# Designing a minibinder against cyclic pyranopterin monophosphate synthase

The target is bacterial cyclic pyranopterin monophosphate synthase.

Target sequence: MELSHVDENGAKMVDVGEKSATKRTAVARGEIKTKPETIILLTNKETPKGDVLNTARVAGIMAAKNTSSLIPMCHNVPLDNVKIEFEIGRDKVVVTATAVATYKTGVEMEALVAVSVASLTIYDMLKAVDKSMVIGEICLLKKEGGKSGIYERV

Starting binder sequence: SKKAIIRILKRVAEGDEYNEIMEVEFYIDETEAMIENREKMPATEDNKDYIKGLKKALKKNKEKLKRLQQ

Modelled complex:
């Protein structure tokens, strides 16, 4: 077991100078548990702060592009695309982010950051009507394109 | 940026549906802003490599936008 961000002097960034750029894809997922009544307001677009989902989508995309500013040991990755999708359940919103780049390191942190910030944005915009919401189950579903091969959550 | 978010939400409020074209336009705008800001920073090897990657991503997205608008 080896920690790629740590050396004999503590933390360091991953050395990418010896790696070739390859297509990198990562998919992350999270959810916001809500009251069913909150979902009804969301789907009818009767929320106090306008279009919640589109605001969250844009916020998540912006955050993914700025991941290196938020996560100190992440490289600046020039993303090709970040797509954010929402699935509306009876008492939850499922957030899925797919990040794609052609680069020397993976984009799993960009996908995770996108989900996290989109989820926080949903929380922020709905908190006046539902203070009980819980953001959770933020995890990586899939990554591919690096030397370590494909990871896929079961 | 906050201004880019407000622009998209204003278009949706005016009747436009958020779609792949608007998403790609937003991504292009943000990538161009990042390139502009990075070009003002020291020309380290890392910064040059990052800018090169951003320019490649920008080109891909501009080509995608053309295909979507045909």
């Amino acid at each position: 077991m080896e920690l790629s961000h740590v050396d004999e002097n503590g933390a360091k960034m991953v050395d990418v100078g010896e790696k070739s750029a390859t297509k990198r894809t990562a998919v992350a997922r999270g959810e916001i548990k809500t009251k069913p009544e909150t979902i009804i307001l969301l789907t009818n677009k009767e929320t106090p702060k306008g279009d919640v989902l589109n605001t969250a989508r844009v916020a998540g995309i912006m955050a993914a592009k700025n991941t290196s500013s938020l996560i100190p040991m992440c490289h600046n990755v020039p993303l090709d695309n970040v797509k954010i999708e929402f699935e509306i359940g009876r008492d939850k919103v499922v957030v899925t982010a797919t990040a794609v780049a052609t680069y020397k390191t993976g984009v799993e942190m960009e996908a995770l950051v996108a989900v996290s910030v989109a989820s926080l944005t949903i929380y922020d915009m709905l908190k006046a009507v539902d203070k009980s919401m819980v953001i959770g189950e933020i995890c990586l579903l899939k990554k591919e394109g690096g030397k370590s091969g494909i990871y896929e959550r079961v | 940026s906050k201004k880019a978010i407000i622009r998209i939400l204003k278009r949706v409020a005016e009747g436009d549906e958020y779609n792949e074209i608007m998403e790609v336009e937003f991504y292009i705008d943000e990538t161009e802003a990042m390139i502009e800001n990075r070009e003002k920073m020291p020309a380290t090897e890392d910064n040059k490599d990052y800018i090169k990657g951003l320019k490649k991503a920008l080109k891909k997205n501009k080509e995608k936008l053309k295909r979507l608008q045909q």

Every structure and outcome here is a computed prediction, untested by experiment.

## The binder's helices

Problem: What is your verdict on the binder replacements Tyr27→Asp and Glu30→Ser: tighter, looser or the same binding?

Solution: About the same, by prediction. Both positions lie in helix 2, but the binder has no reliable placement on the target before or after, so contacts cannot be compared. The starting binder remains the parent sequence, on which the next design is built.

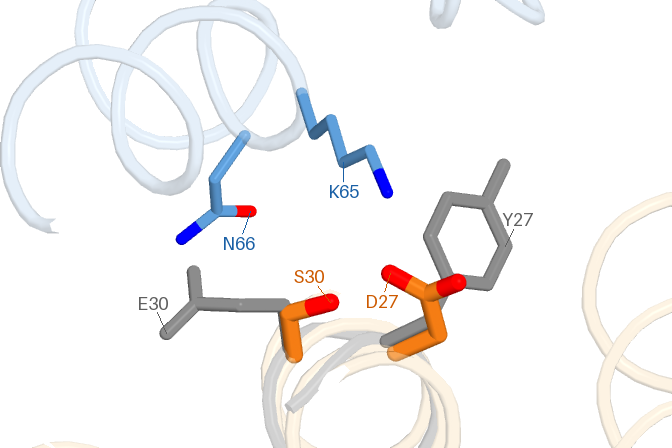
Tyr27→Asp and Glu30→Ser near target Lys65 and Asn66, with the old binder laid onto the new pose, old side chains gray, new ones orange and target residues blue. Here and below, any dashes link polar atoms that lie close in one sampled model; the text follows the consensus of the predictions, so the two can differ.

Problem: Would you expect Ser1→Thr, Glu23→Leu and Leu54→Val to destabilise the complex?

Solution: Yes, it is predicted to be less stable. The replacements fall at the N-terminus and in helices 2 and 3. Neither version docks convincingly, so contacts offer no explanation.

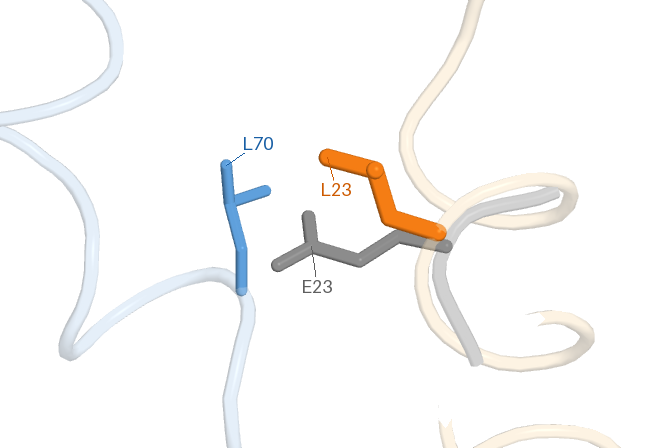
Glu23→Leu near target Leu70, with the old binder laid onto the new pose.

Problem: Ile5→Val, Tyr27→Asp and Ala43→Gly: keep or toss?

Solution: Toss; predicted binding worsens. Side chains shrink in helix 1, helix 2 and a loop, but placement stays uncertain and the cause is unclear.

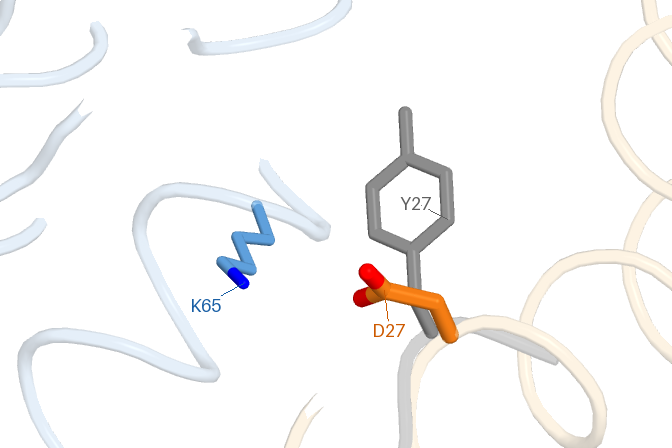
Tyr27→Asp near target Lys65, with the old binder laid onto the new pose.

Problem: What do Ile5→Val, Asn19→Asp and Glu30→Ser do to binding?

Solution: They strengthen predicted binding, and this design becomes the parent sequence. The binder now takes a definite position, with Val5 against target Met62 and Ser30 against target Met62 and Lys65. Asp19, in a loop, makes no lasting contact. Smaller side chains may let the binder approach this target helix, although Val5 and Ser30 each appear in an earlier design that brings no gain, so neither earns the credit alone.

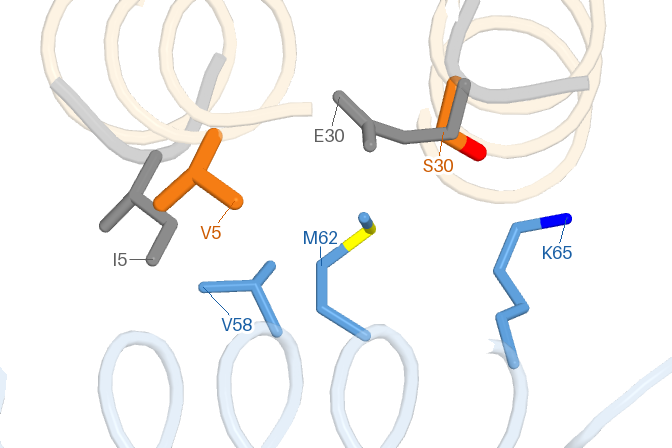
Ile5→Val and Glu30→Ser with target Val58, Met62 and Lys65.

## Around the target's helix and neighbouring strand

Problem: Is binding tighter, looser or the same with Tyr27→Asp alone?

Solution: Far looser, by prediction. In the parent sequence, Tyr27 spans target Ile61 and Lys65 in the helix and the stretch from Leu79 to Val82. With aspartate, the binder loses its defined position, probably because a short, charged side chain cannot cover this partly nonpolar surface.

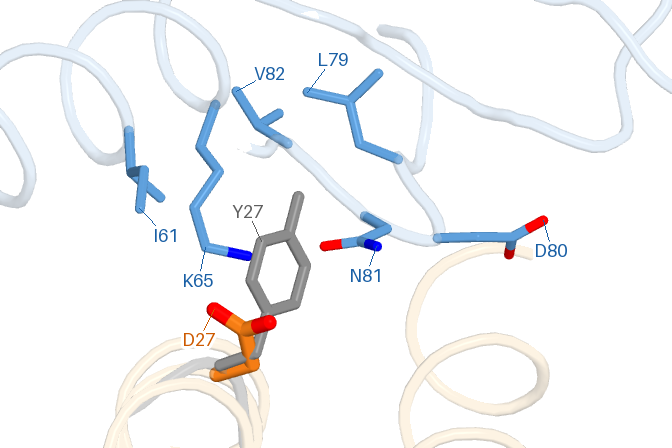
Tyr27→Asp laid onto the earlier pose, with target Ile61, Lys65 and Leu79 through Val82.

Problem: Should Val5→Leu, Met34→Gln and Leu54→Ile destabilise the complex?

Solution: Yes, the predicted loss is large. Val5, Met34 and Leu54 rest on target Met62, Lys65 and Pro78 respectively, and the new design has no dependable docking. Added bulk at 5, polarity at 34 or altered branching at 54 could each be responsible.

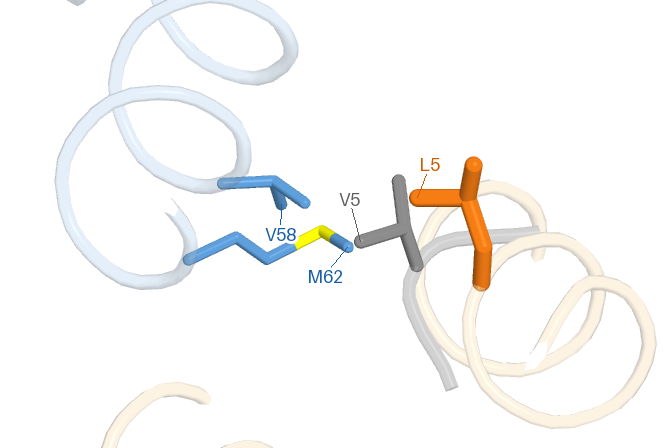
Val5→Leu with target Val58 and Met62.

## The loop after helix 1 and the interface rim

Problem: For binding, would you keep or toss Tyr18→Phe?

Solution: Toss; modelled binding worsens. This loop tyrosine lies against target Asn54 and Arg57. Phenylalanine keeps both contacts and adds target Val58, so the contacts do not explain the loss. The hydroxyl may suit these polar neighbours.

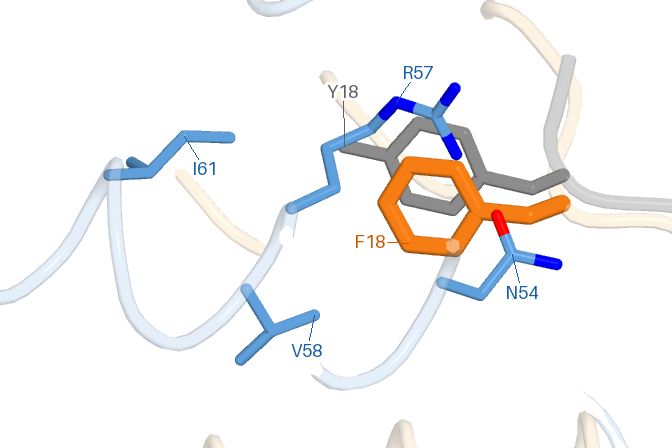
Tyr18→Phe with target Asn54, Arg57, Val58 and Ile61.

Problem: How do Asp16→Glu, Met22→Phe and Lys60→Arg affect binding?

Solution: They strengthen it in the prediction, and all three enter the parent sequence. Positions 16 and 22 have no persistent target partner before or after. In helix 3, Arg60 keeps the salt bridge to target Asp80 but gives up lysine's hydrogen bond to target Thr102. Binder Ile8 also comes to rest on target Val58. The gain cannot be assigned to one replacement.

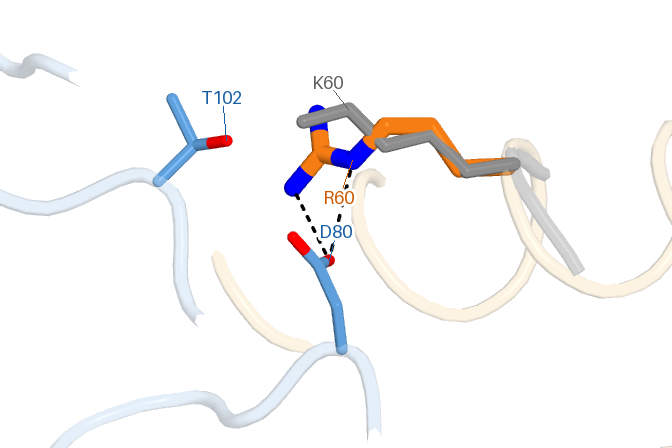
Lys60→Arg with target Asp80 and Thr102.

Problem: What is your verdict on Tyr18→Ile: tighter, looser or the same?

Solution: Much looser, as modelled. The ring that meets target Asn54 and Arg57 is gone, and the binder no longer docks reliably. A branched aliphatic group probably substitutes poorly for a flat ring beside amide and guanidinium groups.

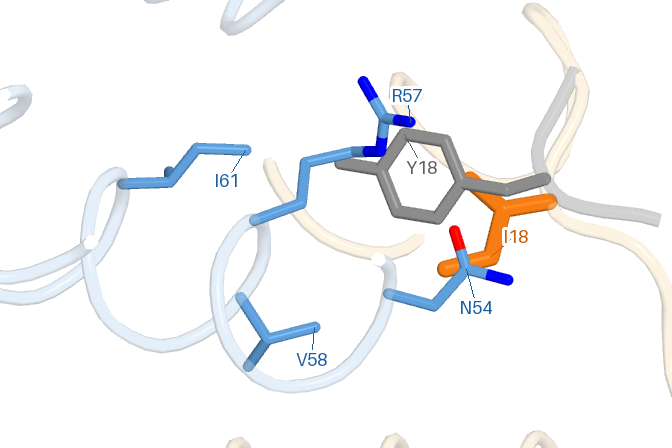
Tyr18→Ile with target Asn54, Arg57, Val58 and Ile61.

Problem: Would you expect Ile6→Glu to destabilise the complex?

Solution: No, it is predicted to be stabilised, and Glu6 joins the parent sequence. Neither side chain at this helix 1 position steadily touches the target, and binder Arg38 even loses its hydrogen bond to target Asn76. Contacts therefore do not explain the gain; glutamate may simply suit a position facing solvent.

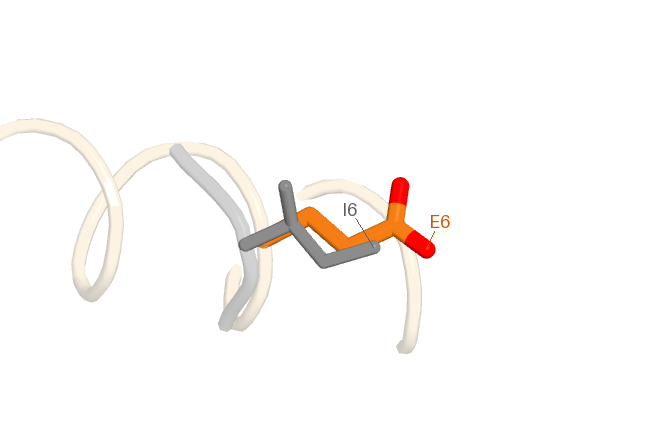
Ile6→Glu, with no target residue near enough to draw.

## The binder's loop and helix 3

Problem: Tyr18→Ala with Leu54→Ile: keep or toss?

Solution: Toss; predicted binding falls sharply. Tyr18 covers target Asn54 and Arg57 while Leu54 meets target Pro78, and replacing both leaves no trustworthy placement. Losing the ring is a plausible cause, given the other designs at 18, but Ile54 may contribute.

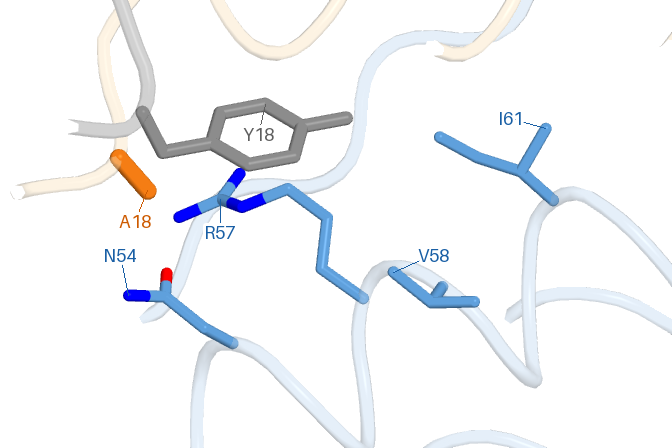
Tyr18→Ala with target Asn54, Arg57, Val58 and Ile61.

Problem: What do Arg38→Ala, Asp49→Ala and Leu54→Phe do to binding?

Solution: They greatly weaken predicted binding, and docking becomes uncertain. Arg38 only grazes target Asn76, as Asp49 does target Tyr103 and Lys104, whereas Leu54 sits against target Pro78. Crowding by phenylalanine is one possible cause, though it is not isolated here.

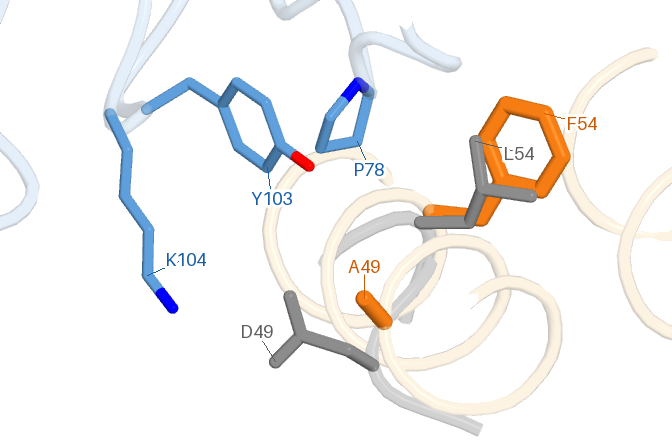
Leu54→Phe and Asp49→Ala laid onto the earlier pose, with target Pro78, Tyr103 and Lys104.

Problem: Do Tyr18→His and Tyr50→Thr leave binding tighter, looser or the same?

Solution: Far looser, by prediction, with no settled placement. Tyr50 in helix 3 lies along the target loop of Asn76, Val77 and Pro78, and Tyr18 meets target Asn54 and Arg57. The smaller replacements probably cover too little of one or both patches.

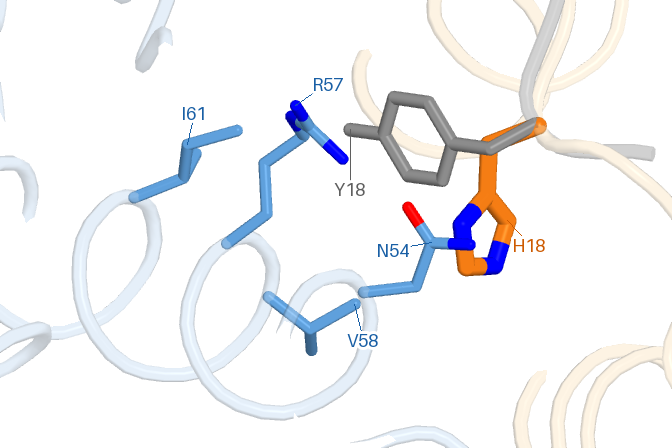
Tyr18→His laid onto the earlier pose, with target Asn54, Arg57, Val58 and Ile61.

## The contact faces of helices 1 and 2

Problem: Are Ser1→Tyr, Leu9→Ala and Leu54→Ile likely to destabilise the complex?

Solution: Yes, severely, in the prediction. Where Ser1 only brushes target Met62, Tyr1 packs against it and hydrogen bonds to its backbone. Ile54 still meets target Pro78, and binder Ala13 and Arg38 gain hydrogen bonds to target Asp51 and Asn76. However, Ala9 scarcely reaches target Thr55 and Val58, which leucine covers, and Tyr27 loses its packing and backbone hydrogen bond with target Val82. These losses appear to outweigh the new contacts.

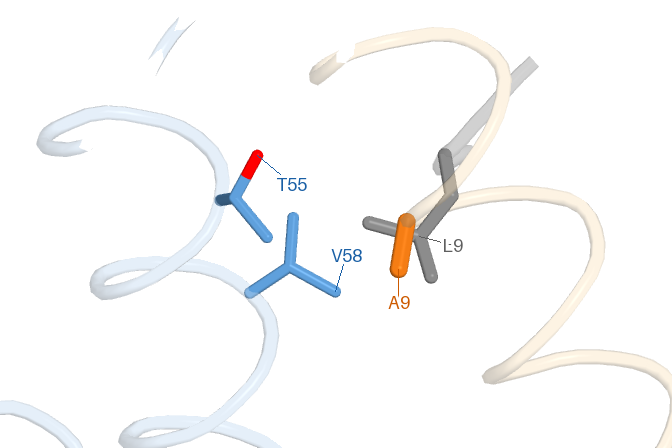
Leu9→Ala with target Thr55 and Val58.

Problem: Would you keep or toss Tyr27→Glu with Leu54→Asn?

Solution: Toss; computed binding worsens. Glu27 forms a salt bridge with target Lys65 but forfeits tyrosine's contacts with target Ile61, Asn81 and Val82. Asn54 still touches target Pro78. Binder Arg38 gains a hydrogen bond to target Asn76, while Ser30 and Thr31 lose theirs to target Lys65, and Asn61 its bond to target Asp80. A charge pair seems poor compensation for the ring, though Asn54 may share the blame.

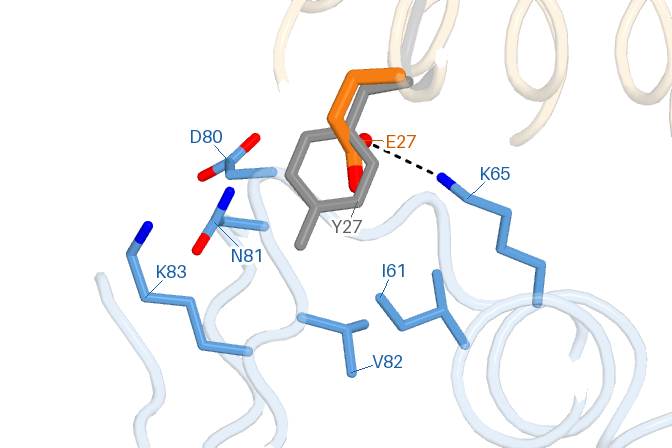
Tyr27→Glu with target Ile61, Lys65 and Asp80 through Lys83.

Problem: What happens to binding with Phe26→Leu and Tyr50→Glu?

Solution: It is predicted to weaken greatly. Phe26 covers the hydrophobic patch of target Val58, Ile61 and Met62, and Tyr50 covers target Asn76 through Pro78. Without the two rings the binder finds no clear position, suggesting that at least one supplies important packing.

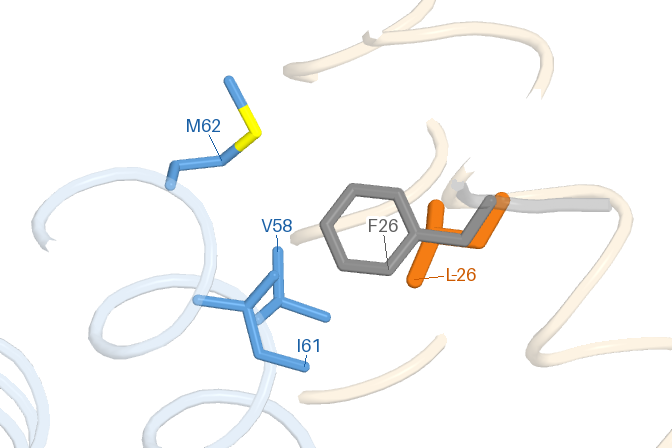
Phe26→Leu laid onto the earlier pose, with target Val58, Ile61 and Met62.

Problem: What is your verdict on Glu23→Lys, Phe26→Tyr and Ser30→Asp: tighter, looser or the same?

Solution: Much looser, as computed, and no reliable docking remains. Each replacement is suspect. Lys23 reverses the charge that pairs with target Lys83, Tyr26 brings a hydroxyl to the hydrophobic patch, and Asp30 adds bulk and charge where serine fits against target Met62 and hydrogen bonds to target Lys65.

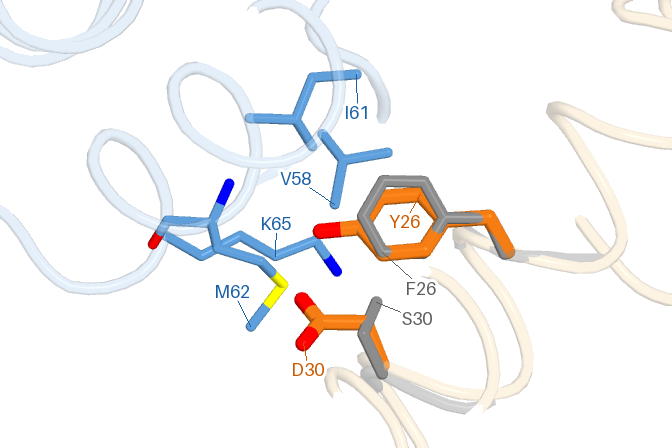
Phe26→Tyr and Ser30→Asp laid onto the earlier pose, with target Val58, Ile61, Met62 and Lys65.

Problem: Would you expect Leu9→Met and Val12→Met to destabilise the complex?

Solution: No, predicted stability improves, and both are kept. Met9 preserves leucine's contacts with target Thr55 and Val58, while Met12 retains target Asn54 and loses Asp51. Elsewhere, Glu23 gains packing against target Ile61, and Arg38 recovers its hydrogen bond to target Asn76. Flexible methionines may let the helices settle better, but their separate effects are unknown.

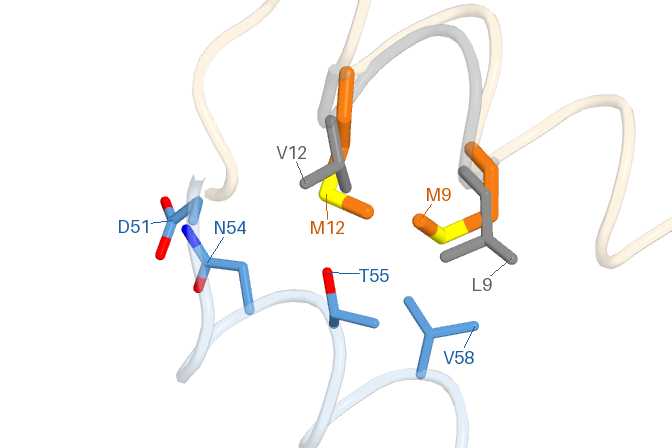
Leu9→Met and Val12→Met with target Asp51, Asn54, Thr55 and Val58.

## The whole interface

This last design is the best overall, with a confidently modelled interface and far better predicted binding than the start. It carries Val5, Glu6, Met9, Met12, Glu16, Asp19, Phe22, Ser30 and Arg60.

Final binder sequence: SKKAVERIMKRMAEGEEYDEIFEVEFYIDSTEAMIENREKMPATEDNKDYIKGLKKALKRNKEKLKRLQQ

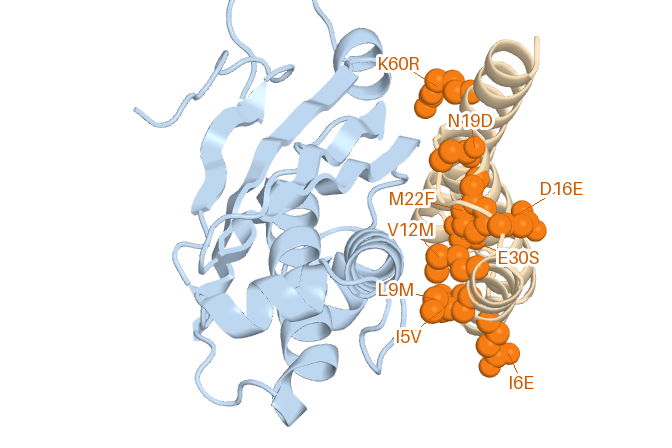
The final complex, with the target pale blue, the binder pale orange and side chains that differ from the start as orange spheres.

The predictions favor nonpolar cover for the target helix around Val58, Ile61 and Met62, supplied by binder Val5, Ile8, Met9 and Phe26, with a small serine at 30. They also favor three tyrosines: Tyr18 against target Asn54 and Arg57, Tyr27 between the target's helix and strand, and Tyr50, together with Leu54, on the target's Pro78 loop. The evidence is firmest at 18 and 27, where single replacements isolate the effect.

Around this packing, the favored design pairs Glu23 with target Lys83 and Arg60 with target Asp80. Binder Thr31, Arg38 and Asn61 hydrogen bond to target Lys65, Asn76 and the Asp80 backbone respectively. Away from the contacts, glutamate is preferred to isoleucine at 6.

The predictions disfavor removing the interface rings, or even the hydroxyl of Tyr18. Designs that shorten position 9, reverse the charge at 23 or replace Leu54 also fare worse, though always alongside other replacements. Against this target, avoid trading broad packing for an extra hydrogen bond or salt bridge.